# A two-helix minibinder against a bacterial PBP domain

The target is a bacterial protein containing a PBP domain. The site of interest spans two of its helices and the loops and strands nearby, where aromatic and aliphatic side chains lie among arginines and a lysine.

Target sequence: MLQAVGLLIATLVVCSSARASDVDFAIVVHPSNPVSRISRDDLERIYRRTLLFWPDGRRIVAINAPFGTPLRDAFRRRILRSTPDALATFWNRRYFDGVLPPPVLRSVEAIRAYVAKRPEAIGYLPRDRIDDSVKPIEVTNAR

The starting binder has 73 residues and two helices: EESEDEIEEIFTQIQRAFFRAFEAMRKKASSGGNDSSSRFAAKLFSALMRALENRYNEQFEKEFEKELEEDED

Computed backbone of the complex, before any changes:
């Protein structure tokens, strides 16, 4: 009895610890969005607001996680491949053109709800927080 | 309607402040250059831009919450 409980607790702690600083996230769109795959380059262009329209002509609404969260940091490192300082410099320049960064919603649940309700939306969520209300899509790097 | 007016006004204020800061930096560079002045202006501009972004995000979330209430009603 006691050994089985100890093993279970240790297993859970190990799994949690392995994910603390490297969030496993997926890119999500509305279920009606026909896109199922997107290149890392196009995803970066979406979040830098230089790719503005889906192939069907709808305007893209990209949603960011809050600055300074593990989810936002993981997305920045893997998709944008940029430092916080380099991104700040980039956006300072974009402000002169009248372009704001993608809007932020404060919680994963709010991001999921927004994407679930808006055919034009794209966001990113921890994989364990995704349900059937949104469609995860594949990010390609070498294709 | 009122959120669009607020966003436009904030953009206009930011553009004016940035233009003045940019011209001040150019003027100081012409008179001999000062790295500390340029770094201060950049920090101030970054703080202003972050405040603008925070206000915009608050408004964006508020509009989404309003939309959810309308769908329920």
């Amino acid at each position: 009895m006691l050994q089985a409980v100890g093993l279970l607790i240790a297993t859970l702690v190990v799994c949690s610890s392995a994910r603390a600083s490297d969030v496993d996230f997926a890119i999500v769109v509305h279920p009606s969005n026909p896109v199922s795959r997107i290149s890392r380059d196009d995803l970066e262009r979406i979040y830098r607001r230089t790719l503005l329209f889906w192939p069907d002509g709808r305007r893209i609404v990209a949603i960011n996680a809050p600055f300074g969260t593990p989810l936002r940091d993981a997305f920045r490192r893997r998709i944008l491949r940029s430092t916080p300082d380099a991104l700040a410099t980039f956006w300072n320049r974009r402000y002169f053109d009248g372009v704001l960064p993608p809007p932020v919603l404060r919680s994963v649940e709010a991001i999921r709800a927004y994407v679930a309700k808006r055919p034009e939306a794209i966001g990113y969520l921890p994989r364990d927080r995704i349900d059937d209300s949104v469609k995860p899509i594949e990010v390609t790097n070498a294709r | 309607e009122e959120s669009e007016d607020e966003i436009e006004e904030i953009f206009t204020q930011i553009q004016r402040a940035f233009f003045r800061a940019f011209e001040a930096m150019r003027k100081k560079a012409s008179s001999g250059g000062n790295d500390s002045s340029s770094r201060f202006a950049a920090k101030l501009f970054s703080a202003l831009m972050r405040a603008l972004e925070n206000r915009y995000n608050e408004q964006f979330e508020k509009e989404f919450e309003k939309e959810l209430e309308e769908d329920e009603d």

Every structure and every effect on binding described here comes from computation, and none has been measured.

At the start, helix 2 makes nearly all the contacts, running from the target's Asn92 and Tyr95, along the stretch from Leu100 to Arg106, to Tyr114, Lys117 and Arg118. Each trial mutates the running best, and mutations always refer to the binder.

## Helix 1 and the patch around the target's Tyr114

Is Q15A likely to strengthen binding? Yes, the prediction favors it, and it becomes the running best. Position 15, in helix 1, has no steady contact with the target as either glutamine or alanine. Elsewhere, the binder's Glu4 gains a hydrogen bond and packing with the target's Tyr114 and a salt bridge to Arg118, while the binder's Glu67 stops packing against Lys117. Alanine suits helices and may help helix 1 settle against the target.

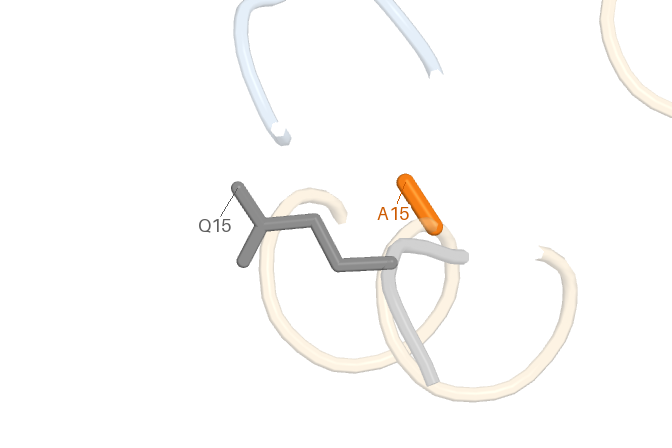
Q15A, with the old binder laid onto the new pose and no target residue near enough to draw; in close-ups, old side chains are gray, new ones orange and target residues blue. Each close-up shows one of several predicted models, with close polar atoms joined by dashes; a bond that most other predictions lack is treated as absent in the text.

Is F60Y predicted to improve on the running best? No, it is a step backward. Phe60, in helix 2, rests against the target's Ile63, Pro103, Leu105 and Tyr114. Tyrosine keeps Pro103 and Tyr114 but leaves the other two. It forms a hydrogen bond to Tyr114, while the binder's Glu4 loses its own, so in this setting the new hydroxyl may merely trade one bond for another.

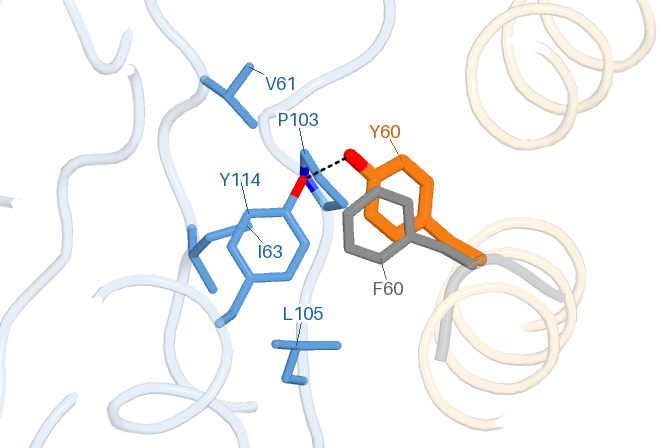
F60Y beside the target's Ile63, Pro103, Leu105 and Tyr114.

Could R50I+F60I raise the binder's affinity? No, predicted binding stays about level, and neither mutation is kept. Position 50, also in helix 2, makes no lasting contact before or after. Ile60 touches only the target's Pro103, while the binder's Glu1 and Phe64 gain packing against Arg118. Those gains may compensate, but the broad contact of Phe60 appears dispensable here.

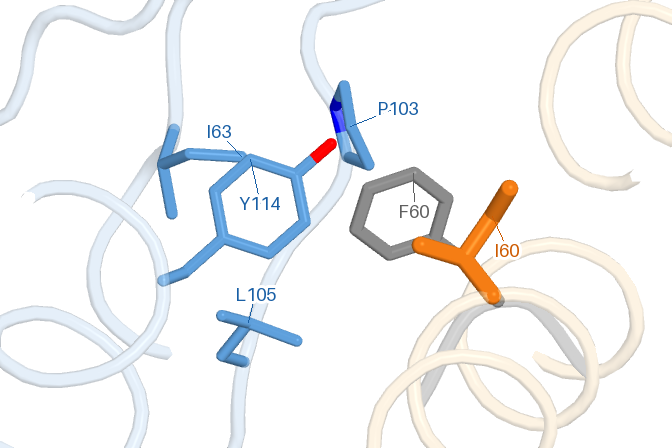
F60I with the target's Ile63, Pro103, Leu105 and Tyr114.

## Along the target's stretch from Phe96 to Arg106

Is F11M+E61P likely to tighten binding? No, it probably weakens it greatly, and no reliable pose emerges. Phe11, in helix 1, only grazes the target's Leu100. Glu61, in helix 2, does much more: it packs against Leu105 and Arg106, hydrogen-bonds to the backbone of Arg106 and pairs with its charge. Proline removes the carboxylate and tends to break helices, making it the likelier cause, though the two mutations are not tested apart.

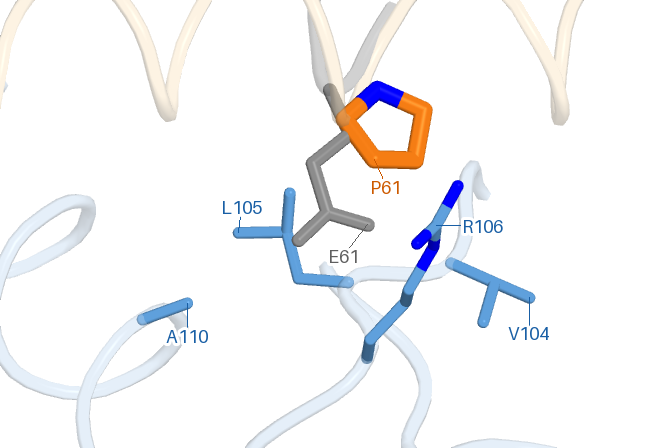
E61P near the target's Val104, Leu105, Arg106 and Ala110.

Does F22Q come out ahead of the running best? No, it is predicted to fall behind. Phe22, in helix 1, has no steady target contact, and glutamine just brushes the target's Phe96. The binder's Phe11 gains packing on Leu100, but its Glu4 loses its hold on Tyr114 and Arg118. Phe22 may support the binder's own fold, and so help position the far end of the helix.

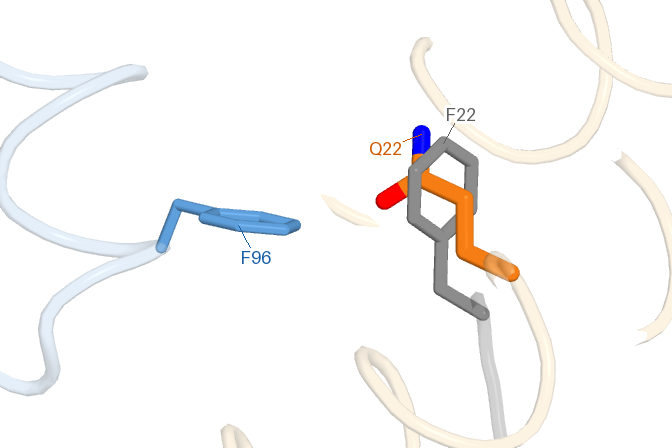
F22Q near the target's Phe96, with the old binder laid onto the new pose.

Could A47D+A51V+N57Q boost binding? No, it likely reduces it sharply, leaving no trustworthy pose. All three positions are in helix 2, and neither alanine has a steady contact. Asn57 packs against the target's Val104 and hydrogen-bonds to its backbone. A backbone partner demands precise reach, so the longer glutamine may overshoot. Aspartate and valine also suit helices less well than alanine, so the cause remains open.

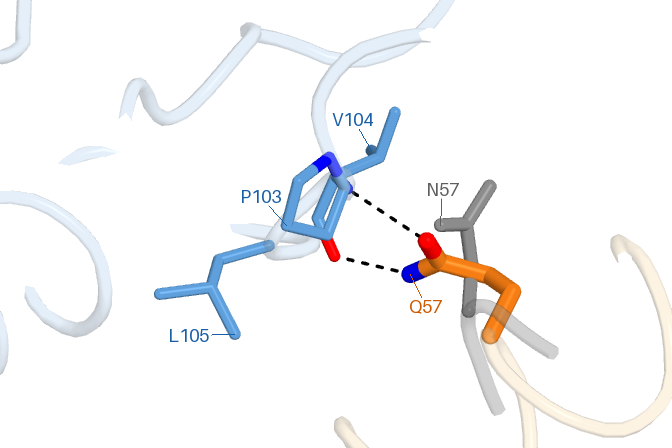
N57Q beside the target's Pro103, Val104 and Leu105.

## Helix 2, from the target's Tyr95 to Arg118

Is E53L+E65W+L68V likely to strengthen binding? Yes, likely, and all three helix 2 mutations are carried forward. Leu53 gives up the glutamate's hydrogen bond to the target's Tyr95 but still lies against Pro101. Trp65 reaches Ala110, where Glu65 had no steady partner, and Val68 touches Lys117 as leucine did. The binder's Phe19 also gains Asn92, while its Glu61 loses packing on Arg106. Replacing charges with hydrophobic side chains beside a proline and an alanine plausibly helps, but the credit belongs to the set.

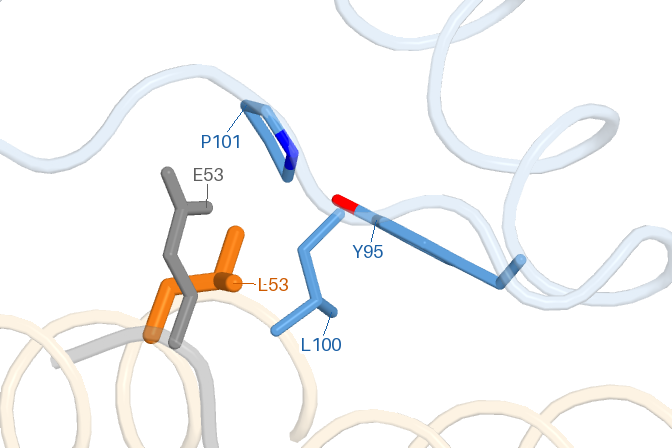
E53L with the target's Tyr95, Leu100 and Pro101.

Would M49T be an improvement on the running best? No, the prediction makes it a step back. Both methionine and threonine at this helix 2 position pack against the target's Tyr95. Nearby, however, the binder's Phe19 loses Asn92 and its Arg20 loses packing on Phe96. A long, flexible methionine may fill this corner better than a short, branched threonine, helping to seat helix 1 too.

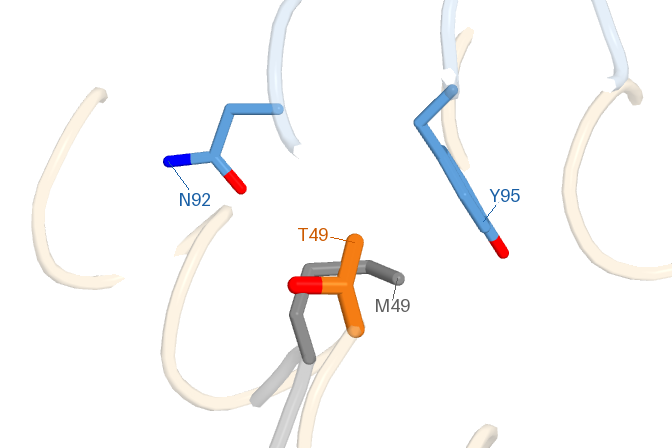
M49T beside the target's Asn92 and Tyr95.

Could F60Y+E67S increase affinity? Yes, it is predicted to, and the pair joins the running best. Tyr60 again exchanges the target's Ile63 and Leu105 for a hydrogen bond to Tyr114. Further along helix 2, Ser67 hydrogen-bonds to Arg118, replacing the glutamate's salt bridge there and its packing on Lys117. The binder's Trp65 gains Ala113, and its Asp71 loses a salt bridge to Lys117.

Alone, F60Y did worse, but this time the binder's Glu4 keeps its bond to Tyr114. Either Ser67 or the mutations adopted in between could explain the reversal. A substitution's worth can depend on its surroundings.

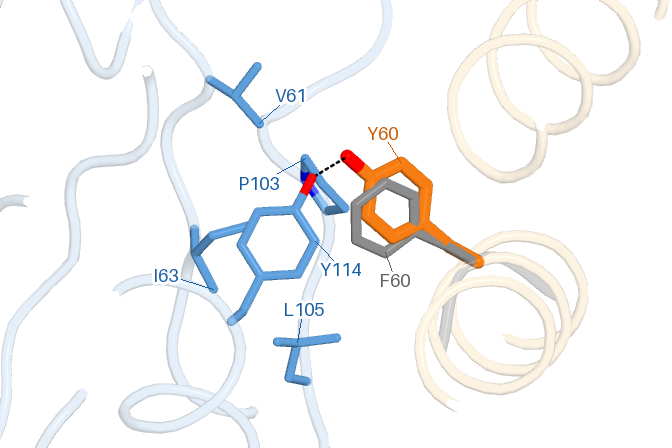
F60Y, here made together with E67S, among the target's Ile63, Pro103, Leu105 and Tyr114.

## The hydrophobic loop and the target's arginines

Is R16Y+R20M+Y56F likely to make binding stronger? No, it probably makes it much weaker. In helix 1, Arg16 lies against the target's Gly98 and Arg20 against Phe96; in helix 2, Tyr56 covers Leu100 and Pro103. None of the replacements holds a steady contact, and the pose shifts. The binder's Ser46 finds a hydrogen bond to Asn92, but its Glu4 loses its bonds to Tyr114 and Arg118, and its Glu8 parts from Arg49. These positions seem to locate the binder on the loop, though their separate roles are unresolved.

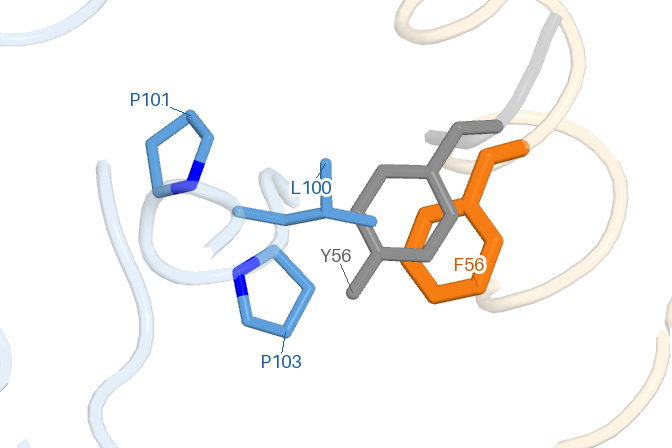
Y56F near the target's Leu100, Pro101 and Pro103.

Is the E4D variant expected to beat the running best? No, it is expected to do worse. Near the start of helix 1, aspartate preserves the hydrogen bond to the target's Tyr114 and the salt bridge to Arg118. Being one methylene shorter, it no longer packs against Tyr114, and the binder's Glu8 loses a salt bridge to Arg59. Length appears to matter here as well as charge.

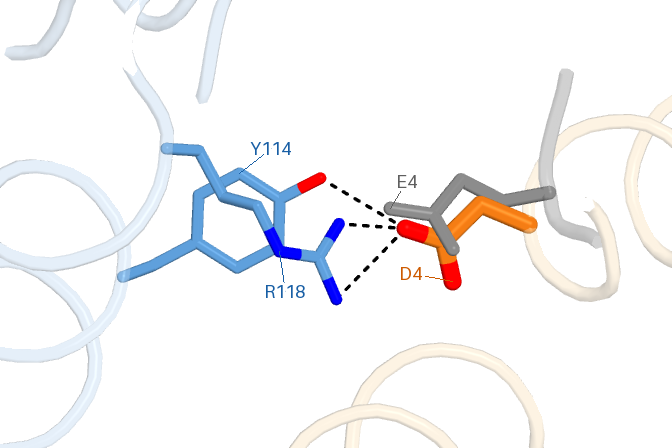
E4D with the target's Tyr114 and Arg118.

Could F19S+E23T+F45Y enhance binding? Yes, it likely does, and the set is kept. In helix 1, Phe19 packs against the target's Asn92, Tyr95 and Phe96. The smaller Ser19 keeps Tyr95 and hydrogen-bonds to the backbone of Phe96, while Thr23 packs on Phe96, which Glu23 did not steadily reach. In helix 2, Tyr45 lightly touches Tyr95 as well as the Asn92 that phenylalanine grazed, and Leu53 moves from Pro101 to Tyr95. Smaller side chains may let helix 1 fit more closely, though no mutation is isolated.

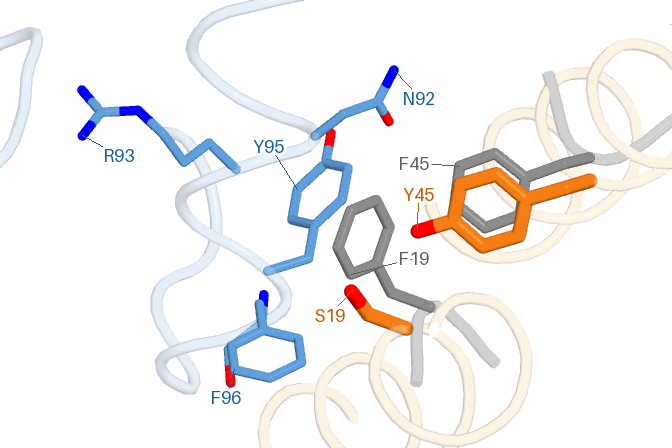
F19S and F45Y around the target's Asn92, Tyr95 and Phe96.

## Across both helices

Is F11V+M25L+D73Q likely to strengthen binding? No, it probably weakens it considerably. In helix 1, Val11 packs against the target's Leu100, which Phe11 hardly reaches. Position 25 in that helix and position 73 in the tail have no steady contacts before or after. The binder's Tyr45 and Leu53 gain packing on Asn92 and Pro101, and its Asp5 moves away from the like-charged Glu120, but its Glu2 loses its packing and salt bridge with Arg118. These mixed changes do not explain so large a drop.

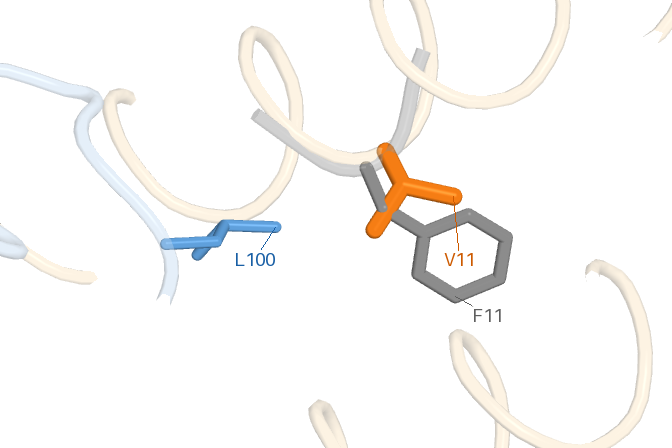
F11V beside the target's Leu100.

Is T23K+Y45T+E61Y predicted to improve on the running best? No, it is a long step backward, with no dependable pose. The mutations replace the threonine against the target's Phe96, the tyrosine grazing Asn92 and Tyr95, and the glutamate bonded to Arg106. Tyrosine cannot form that salt bridge, which may contribute, but both ends of the interface are disturbed together.

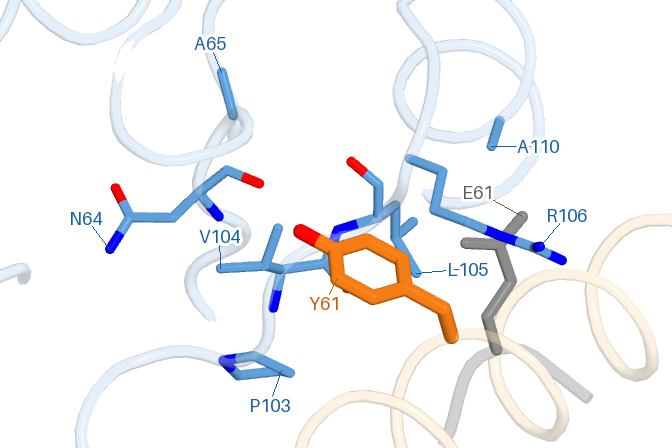
E61Y near the target's Val104, Leu105 and Arg106, with the variant laid onto the earlier design's pose.

Could E4K+Y56M+E61K boost affinity? No, predicted binding falls steeply, and the binder cannot be placed with confidence. Glu4 and Glu61 pair with the target's Arg118 and Arg106, so lysines would be expected to turn attraction into repulsion. Methionine also removes the ring lying over Leu100 and Pro103. Any of these could be costly.

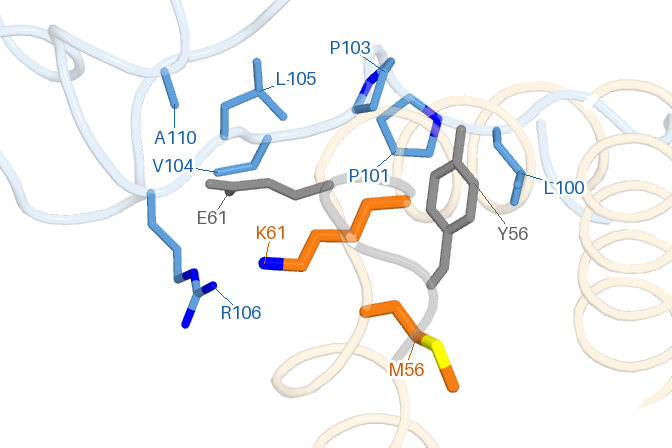
E61K and Y56M along the target's Leu100, Pro103, Leu105 and Arg106, with the variant laid onto the earlier design's pose.

Is A51K likely to tighten binding? No, it is probably neutral, and the running best stands. Neither alanine nor lysine at this helix 2 position makes a steady target contact. Lysine is comfortable in a helix, and the position appears to have room for it.

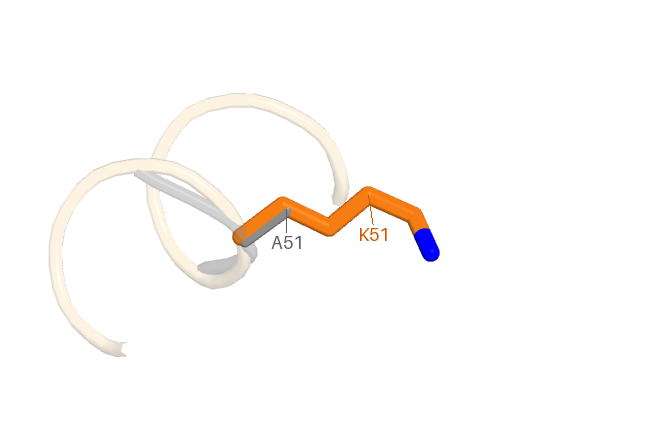
A51K, with no target residue close enough to draw.

## What the target asks of a binder

The best design overall carries Q15A+F19S+E23T+F45Y+E53L+F60Y+E65W+E67S+L68V. It is predicted to bind far better than the start, with a confidently modelled interface.

Its sequence is: EESEDEIEEIFTQIARAFSRAFTAMRKKASSGGNDSSSRFAAKLYSALMRALLNRYNEQYEKEFWKSVEEDED

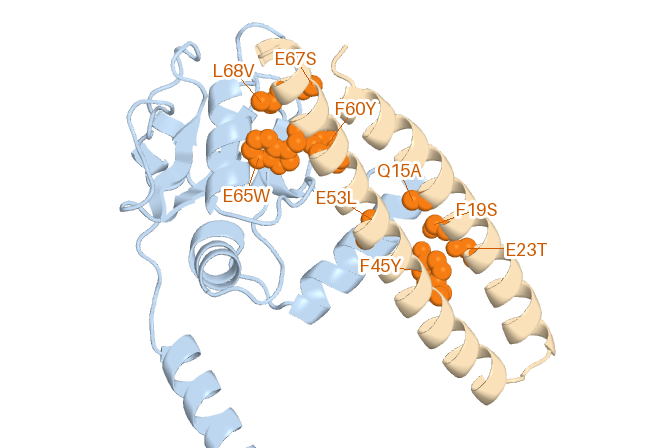
The whole final complex, with the target pale blue, the binder pale orange and side chains that differ from the start as orange spheres.

The predictions favor acidic side chains facing the target's arginines. The binder's Glu2 and Glu4 meet Arg118, Asp5 and Glu8 meet Arg59, Glu8 also reaches Arg49, and Glu61 holds Arg106. At position 4, glutamate is preferred to aspartate.

Along helix 2, they favor hydrophobic and aromatic packing: the binder's Met49 and Leu53 on the target's Tyr95, Tyr56 on Leu100 and Pro103, and Phe64, Trp65 and Val68 along the helix from Ala110 to Lys117. Position 60 depends on context, with tyrosine succeeding alongside Ser67. The binder's Asn57, Ser19 and Arg20 supply polar groups for the target's backbone at Val104 and Phe96, while Thr23 and Arg16 cover Phe96 and Gly98.

The predictions disfavor threonine at binder position 49 and glutamine at 22, even though Phe22 makes no steady target contact. Every variant that replaces Phe11, Tyr56, Asn57 or Glu61 fares far worse, always in company with other mutations, so these are best left alone, though no single one is shown to be essential. Lysines facing the target's arginines and proline within helix 2 are likewise best avoided.